Interviewer: The target is a YlmC/YmxH family sporulation protein from Caldibacillus debilis, with this sequence: MYFFQLQAKEIINMTDGRRLGVVVDLDIEPESGKIKSLIVRKRFSLRNRKDGKEEYVIPWSGILKIGEDVLFVRLNDGGKRKI

The starting binder is an antibody Fv: VH: EVQLQESGPSLVKPSQTLSLTCSVTGDVDFNMIWSWIRKFPGNKLEYMGYINYLGRTAYHPSLKSRISITRDTSKNQYYLQLNSVTTEDTATYYCASLREGVWGAGTTVTVSS VL: DIVLTQSPATLSVTPGDSVSLSCRASQSILIALHWYQQKSHESPRLLIKYAKSLMSGIPSRFSGSGSGTDFTLSINSVETEDFGMYFCQQSLEHPRTFGGGTKLEIK

Computed backbone of the complex, before any changes:
Amino acid sequence: MYFFQLQAKEIINMTDGRRLGVVVDLDIEPESGKIKSLIVRKRFSLRNRKDGKEEYVIPWSGILKIGEDVLFVRLNDGGKRKI
Amino acid sequence: EVQLQESGPSLVKPSQTLSLTCSVTGDVDFNMIWSWIRKFPGNKLEYMGYINYLGRTAYHPSLKSRISITRDTSKNQYYLQLNSVTTEDTATYYCASLREGVWGAGTTVTVSS
Amino acid sequence: DIVLTQSPATLSVTPGDSVSLSCRASQSILIALHWYQQKSHESPRLLIKYAKSLMSGIPSRFSGSGSGTDFTLSINSVETEDFGMYFCQQSLEHPRTFGGGTKLEIK
């Protein structure tokens, strides 16, 4: 799976159905090359970045299902952070 | 927000190819996915397929041999071709943004001799 | 294909009644279930995404619930503008499929 395909998916919190946004960055562990976390923001629109200040750090282990156009996650408390 | 409008012939003869155009305006994001859906007489809806931002398509298995979805991104236009139509292809055809759930007004196509 | 079964096929009510519309999936679709409204001579309107997330501009009298295989759309105090067709749609697996619809009509 290419990163651009991952960025196309909508990130949904399984417990409440909240639309968390889309993947904007990855936290990669350099020694192993494994993806540690997804960095997710509510908006990806390049035309308007006003709503992109809230971001979620979602551990790879927090992914419950990888679908064609959706990625279901379970947020733990403290997964949300403001920039 | 996006706006979608379908256009094409309202009457197509059996065995011909049905060709429709979806014209998209408004606040279009590069990663939007464009789909075609049809509603048969009797209110049955069928998801026909989509084209994504990479130009990759996915089609309903029952249509796979007859359907083609293409695009012209410079025009924000998305095209449906359905080959070898029969009277059972008579329906109202919609284009829609897949994830946003915004639909066009629809265009009714009758397949009749 | 995932089959979505909506019930009842027709629901006749008086404005002010509260109603529930059912959608049942042939296999688990997690929360990948969406609700549309279609009035006569209009395009479908997305009401709810992912079982319970109300779309912007949709009145708060609409709500959704459920997960897995059983889903419900509820309308608290039906208004005259609410009459029409209601469809559920799943997006977990290809091909995406729709339910057969429920017609909400005036009694």
């Amino acid at each position: 799976m290419y990163f651009f395909q991952l960025q196309a998916k909508e990130i949904i919190n399984m417990t409440d159905g909240r639309r968390l946004g889309v993947v904007v960055d990855l936290d990669i562990e350099p020694e192993s090359g494994k993806i540690k976390s997804l960095i997710v923001r509510k908006r990806f629109s390049l035309r308007n970045r006003k709503d992109g200040k809230e971001e979620y750090v979602i551990p790879w282990s927090g992914i419950l299902k990888i679908g064609e156009d959706v990625l279901f996650v379970r947020l733990n408390d403290g997964g949300k952070r403001k920039i | 927000e996006v706006q979608l409008q379908e256009s094409g012939p309202s009457l197509v003869k059996p065995s011909q190819t049905l060709s429709l155009t979806c014209s998209v305006t408004g606040d279009v994001d590069f990663n939007m996915i464009w789909s075609w859906i049809r509603k048969f007489p009797g209110n049955k809806l069928e998801y026909m397929g989509y084209i994504n931002y990479l130009g990759r398509t996915a089609y309903h298995p029952s249509l796979k041999s007859r359907i083609s979805i293409t695009r012209d991104t410079s025009k924000n236009q998305y095209y449906l071709q359905l080959n070898s139509v029969t009277t059972e292809d008579t329906a109202t055809y919609y284009c829609a943004s897949l994830r946003e759930g915004v639909w066009g007004a629809g265009t009714t196509v009758t397949v009749s001799s | 294909d995932i089959v979505l079964t909506q019930s009842p096929a027709t629901l006749s009510v008086t404005p002010g009644d509260s109603v529930s519309l059912s959608c049942r999936a042939s296999q688990s679709i997690l929360i990948a279930l969406h609700w549309y409204q279609q009035k006569s001579h209009e395009s479908p309107r997305l009401l709810i995404k992912y079982a319970k997330s109300l779309m912007s501009g949709i009145p708060s009298r609409f709500s959704g619930s459920g997960s897995g295989t059983d889903f419900t759309l509820s309308i608290n105090s039906v208004e005259t503008e609410d009459f029409g067709m209601y469809f559920c749609q799943q997006s977990l697996e290809h091909p995406r499929t729709f339910g057969g619809g429920t017609k909400l009509e005036i009694k």

Where do they meet?

Designer: All structures and binding effects here are computed predictions, not experimental findings. Numbering is sequential along each chain, and binder residues carry the label VH or VL.

VL covers a hydrophobic patch formed by target I12, M14, V70 and F72. Beside it, target E10 takes a hydrogen bond from VL Y50 and a salt bridge from VL K49. An acidic target loop presents E68 to VH Y50 and D69 to VL R96, while VH also reaches target F4, A8, F44 and R47.

Interviewer: What happens with VL I31M and VL Y50M?

Designer: This mutant comes out behind in the prediction. In the parent sequence, VL I31 in CDR-L1 rests against target M14 and F72, while VL Y50 in CDR-L2 bonds to target E10 and covers I12, R19, V70 and F72. The mutant cannot be placed reliably, so its contacts are unknown. Flexible methionine may substitute poorly for a flat ring, but either replacement could be responsible.

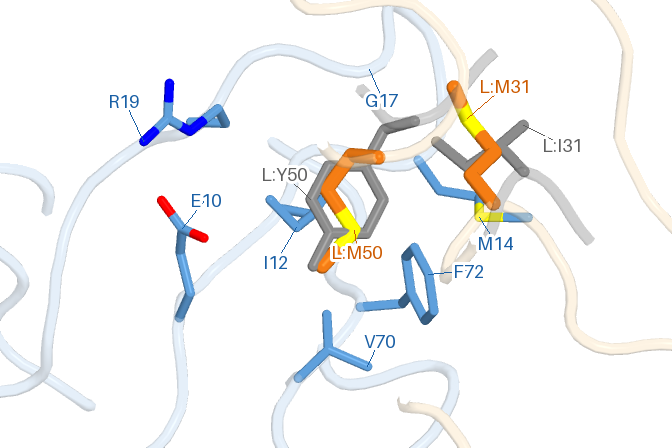
VL Y50M and VL I31M near target E10, I12, M14 and F72, with old side chains gray, new ones orange and target residues blue. Only one of the repeated predictions is pictured each time, with dashes for its possible hydrogen bonds; the discussion ignores those that don't recur across predictions.

Interviewer: And VH D27W with VL Y50I?

Designer: It is a poorer predicted binder than the parent sequence. Tryptophan removes the CDR-H1 charge that pairs with target R47, and isoleucine has neither the ring nor the hydroxyl of VL Y50. Again there is no dependable pose, so these explanations are inferences from chemistry.

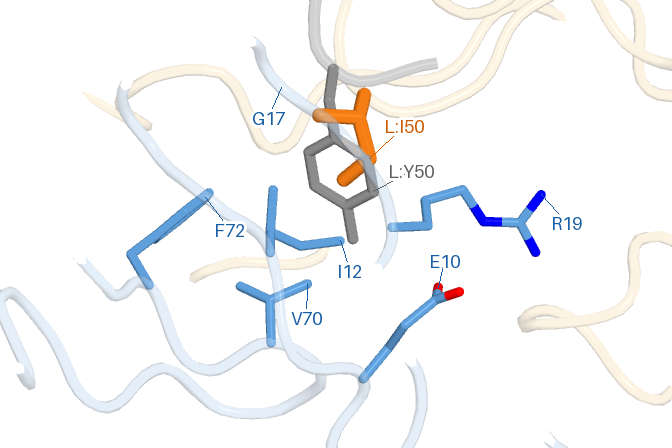
VL Y50I among target E10, I12, R19, V70 and F72.

Interviewer: How about VH D27G and VH L54P?

Designer: The prediction puts that pair behind. Glycine cannot keep the salt bridge to target R47, and proline replaces a CDR-H2 leucine lying against target F4. Glycine loosens a backbone and proline restricts it, so the loops may change shape, but the modelled complex is too uncertain to tell.

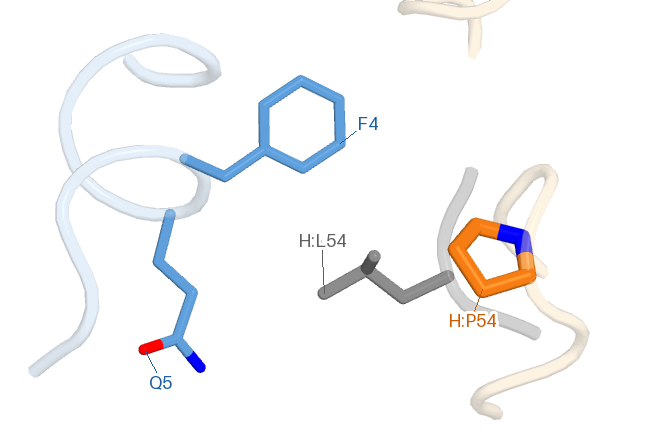
VH L54P, laid onto the parent sequence's pose, beside target F4 and Q5.

Interviewer: What do VH Y53H and VL H94R do?

Designer: They come out ahead in the prediction, and both enter the parent sequence. VL H94 in CDR-L3 only grazes target E68, whereas arginine forms salt bridges with both E68 and D69, plus a backbone hydrogen bond to E68. VH H53 gives up the tyrosine's contact with target F4 and just brushes Q7. Meanwhile VH D27 switches from target R47 to R43, which VH D29 also engages. A positive charge on the acidic loop is the likeliest benefit, though it is not isolated.

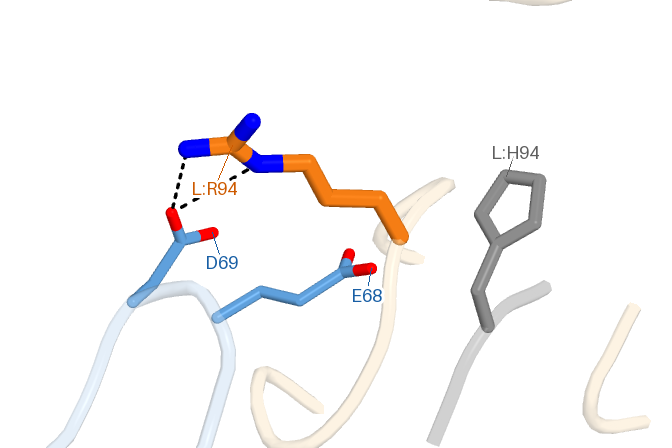
VL H94R beside target E68 and D69.

Interviewer: Where does VH D27L with VL Y50W land?

Designer: About level in the prediction, so the parent sequence stays. VH L27 loses the aspartate's salt bridge to target R43 and hydrogen bond to N48. VL W50 loses the hydrogen bond to target E10 but lies against E10, I12, G17, V70 and F72. Unless the replacements offset each other, aromatic coverage seems to matter more than those polar links.

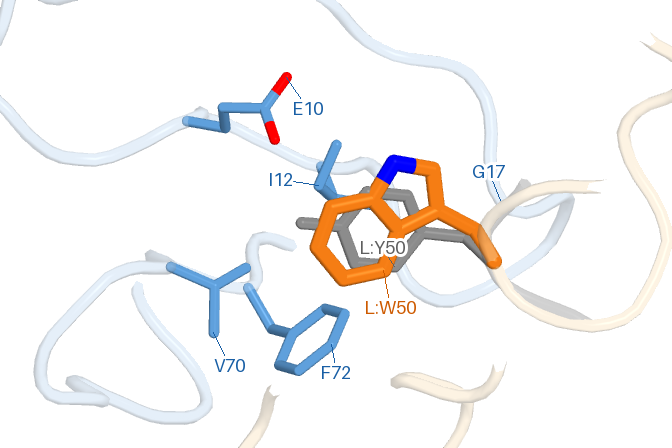
VL Y50W with target E10, I12, G17, V70 and F72.

Interviewer: What about VL L30E and VL K52M?

Designer: This mutant is a better predicted binder and becomes the parent sequence. VL E30 keeps the leucine's contacts with target M14 and F72 but, in this model, not K65. VL M52 stays against target D16 without the lysine's hydrogen bond to the T15 backbone. A new backbone hydrogen bond joins VL L92 to target E68, but the contacts do not clearly explain the gain.

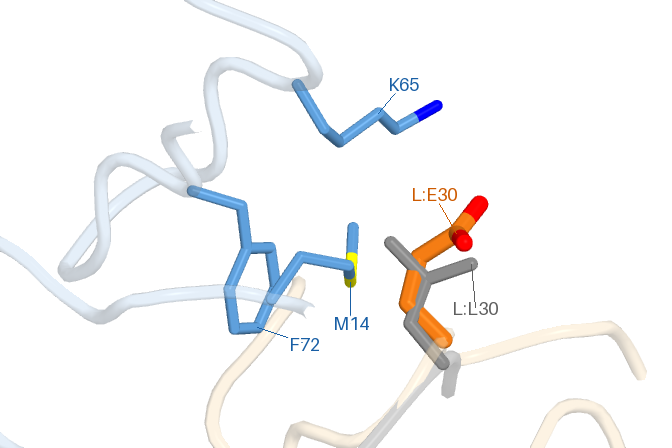
VL L30E near target M14, K65 and F72.

Interviewer: How do VH I33L and VL R96Y fare?

Designer: The prediction places them ahead, and both are carried forward. VL R96 in CDR-L3 has a salt bridge with target D69; tyrosine stays against that residue and hydrogen-bonds to it instead. VH L33 loses the isoleucine's contact with target A8. Elsewhere, VH R99 no longer sits near the like charge of target R19 and gains a salt bridge to E10, while VH N31 meets target V22. That rearrangement may be the benefit, with neither replacement earning sole credit.

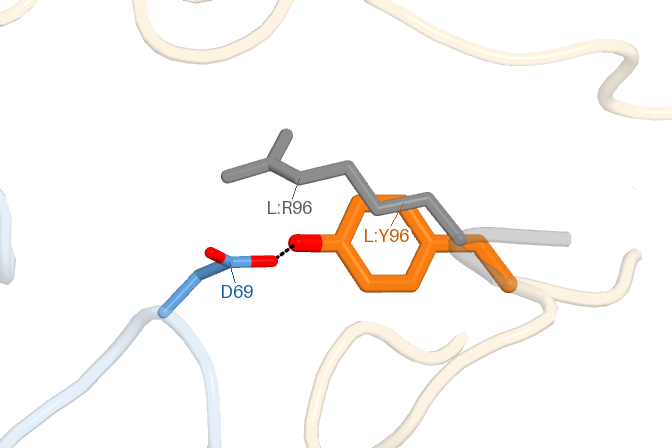
VL R96Y beside target D69.

Interviewer: And VH L33M together with VL Y50R?

Designer: That mutant falls far behind in the prediction. VL R50 touches target I12 and bonds to the G17 backbone, but gives up the tyrosine's contacts with E10, V70 and F72. The salt bridges from VL K49 to target E10 and VH D29 to target R43 also disappear. VH M33 merely skims target A8 and D69, where leucine has no stable contact. Uncovering the hydrophobic patch is probably the larger cost.

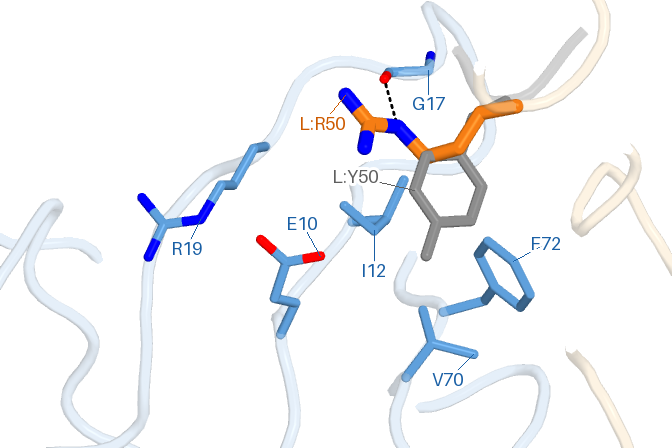
VL Y50R among target E10, I12, G17, V70 and F72.

Interviewer: What comes of VH L54R and VL S53A?

Designer: Predicted binding is essentially unchanged, and neither is kept. VH R54 leans on target F4 as leucine does, presumably through its long hydrocarbon stem. VL A53 sits closer to target G17 and R18 than serine does, and VL L54 gains a backbone hydrogen bond to target R18. However, VH N31 loses target V22, so small changes may cancel.

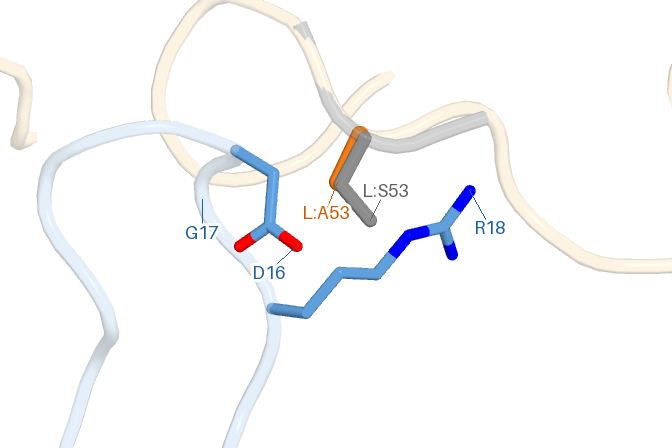
VL S53A alongside target D16, G17 and R18.

Interviewer: What is the effect of VL E93G with VL Y96P?

Designer: The result is a poorer predicted binder. Proline loses the tyrosine's hydrogen bond and packing with target D69, and glycine loses the glutamate's faint contact with target E68. Between them, VL R94 loses its backbone hydrogen bond to target E68, which suggests that the pair disturbs the shape of CDR-L3.

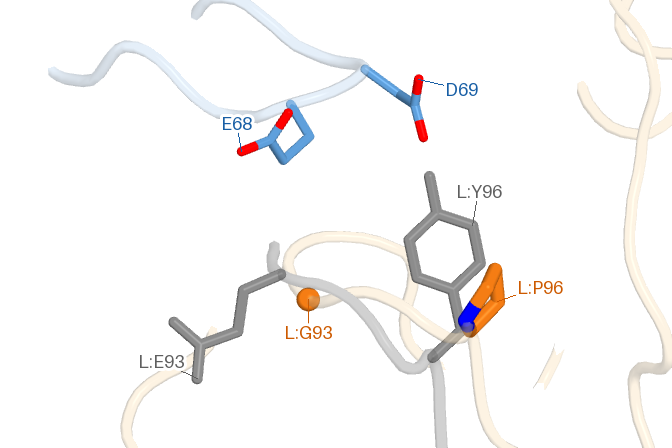
VL Y96P and VL E93G near target E68 and D69.

Interviewer: Suppose VH L54R is paired with VL L92F?

Designer: The prediction is roughly a tie, leaving the parent sequence in place. VH R54 again preserves the contact with target F4. VL F92 keeps the leucine's contact with target K65 and adds F72, but that extra packing brings no evident advantage.

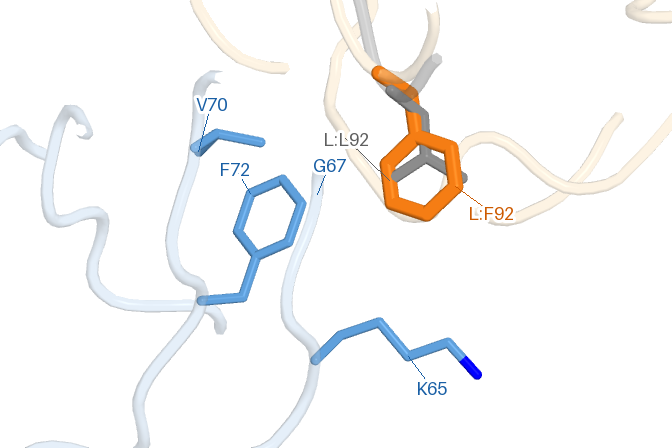
VL L92F with target K65, G67, V70 and F72.

Interviewer: How does the mutant with VL E30Q and VL I31V compare?

Designer: It comes out behind in the prediction. Both positions touch target M14 and F72 before and after, and here VL position 30 also meets target K65 in both, so the contacts do not explain it. Losing a negative charge near that lysine, or a carbon from the hydrophobic packing, might contribute.

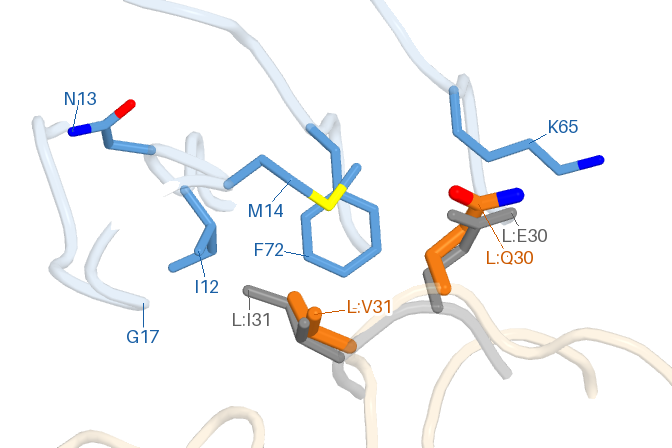
VL E30Q and VL I31V near target M14, K65 and F72.

Interviewer: What about VH D29E with VH L54R?

Designer: Predicted binding stays about the same, and the parent sequence is retained. VH D29 in CDR-H1 forms a salt bridge with target R43, whereas the longer glutamate only brushes target R19, R43 and F44. VH R54 still meets target F4. That salt bridge therefore appears dispensable here.

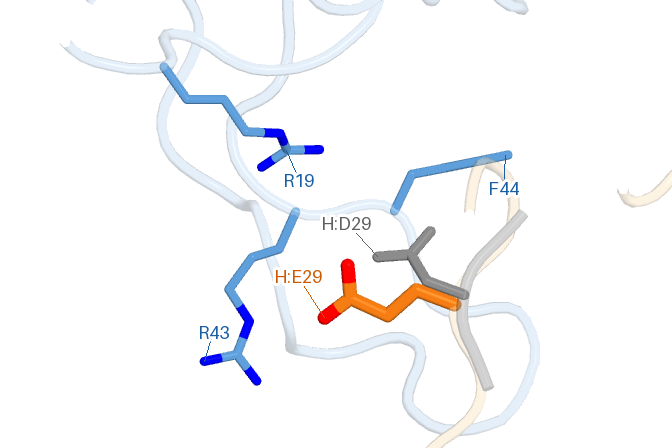
VH D29E beside target R19, R43 and F44.

Interviewer: And VL I31F with VL E93K?

Designer: They make a poorer predicted binder. VL F31 retains the contacts with target M14 and F72, and VL K93 grazes target E68 as glutamate does. Although hydrogen bonds appear elsewhere, VL Y50 loses its packing with target G17, and VL M52 with target D16. The bulkier ring may displace CDR-L2, but the charge reversal could also matter.

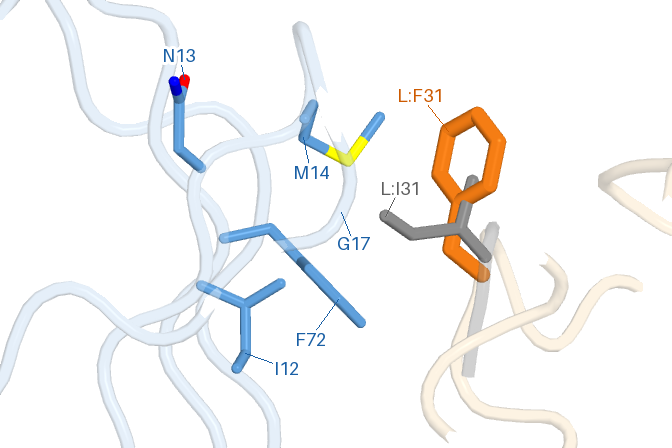
VL I31F among target I12, M14, G17 and F72.

Interviewer: What happens with VH L33F and VL L92V?

Designer: This mutant trails the parent sequence in the prediction. VH F33 reaches target A8, which leucine does not, while the shorter VL V92 nearly loses target K65. VH R99 loses its salt bridge to target E10 and its bond to the D69 backbone, and VL Y96 no longer presses against target D69. Crowding by phenylalanine is plausible, though it cannot be separated from the valine's effect.

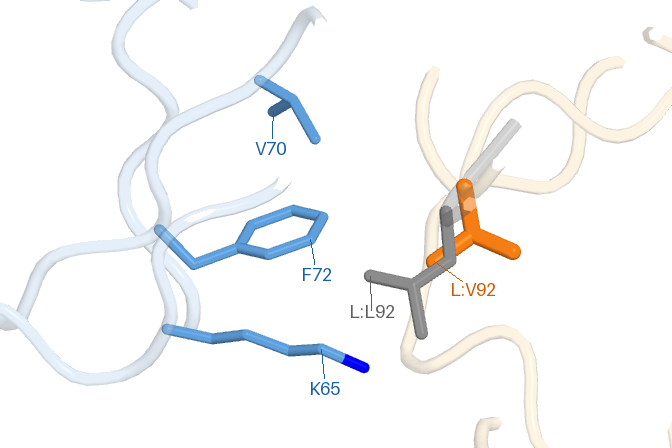
VL L92V near target K65, V70 and F72.

Interviewer: Which design is best overall?

Designer: The one carrying VH I33L and Y53H with VL L30E, K52M, H94R and R96Y. It is a far better predicted binder than the start, with a confidently modelled interface.

Its sequence is: VH: EVQLQESGPSLVKPSQTLSLTCSVTGDVDFNMLWSWIRKFPGNKLEYMGYINHLGRTAYHPSLKSRISITRDTSKNQYYLQLNSVTTEDTATYYCASLREGVWGAGTTVTVSS VL: DIVLTQSPATLSVTPGDSVSLSCRASQSIEIALHWYQQKSHESPRLLIKYAMSLMSGIPSRFSGSGSGTDFTLSINSVETEDFGMYFCQQSLERPYTFGGGTKLEIK

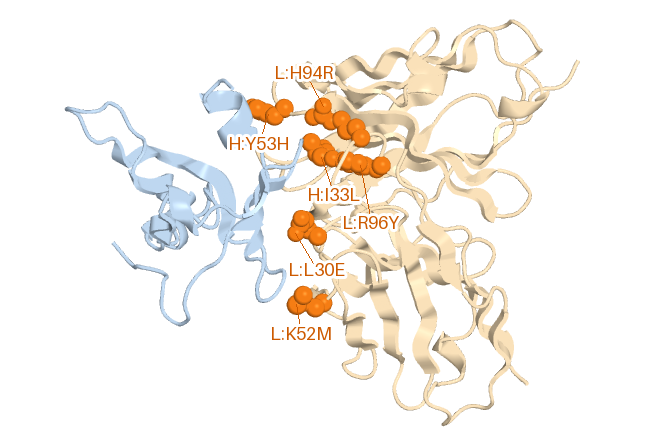
The whole final complex, with the target pale blue, the binder pale orange and side chains that differ from the start as orange spheres.

Interviewer: So what does this target want from a binder?

Designer: The predictions favor an aromatic ring at VL position 50, over target I12, V70 and F72. Tyrosine serves and tryptophan appears tolerated. Alongside it, they favor VL E30 and the medium-sized VL I31 against target M14 and F72, with VL K49 and VH R99 supplying positive charge to target E10. For the acidic target loop at E68 and D69, they favor arginine at VL position 94 and a hydrogen-bonding tyrosine at VL position 96. There is more latitude at VH position 54, where leucine or arginine covers target F4, and in the VH salt bridges to target R43.

The mutants that fall behind suggest avoiding nonaromatic residues at VL position 50, smaller or bulkier ones at VL position 31, phenylalanine at VH position 33 combined with valine at VL position 92, and new glycine and proline pairs in the contact loops. Because every replacement comes with a partner, each single-position preference remains an inference.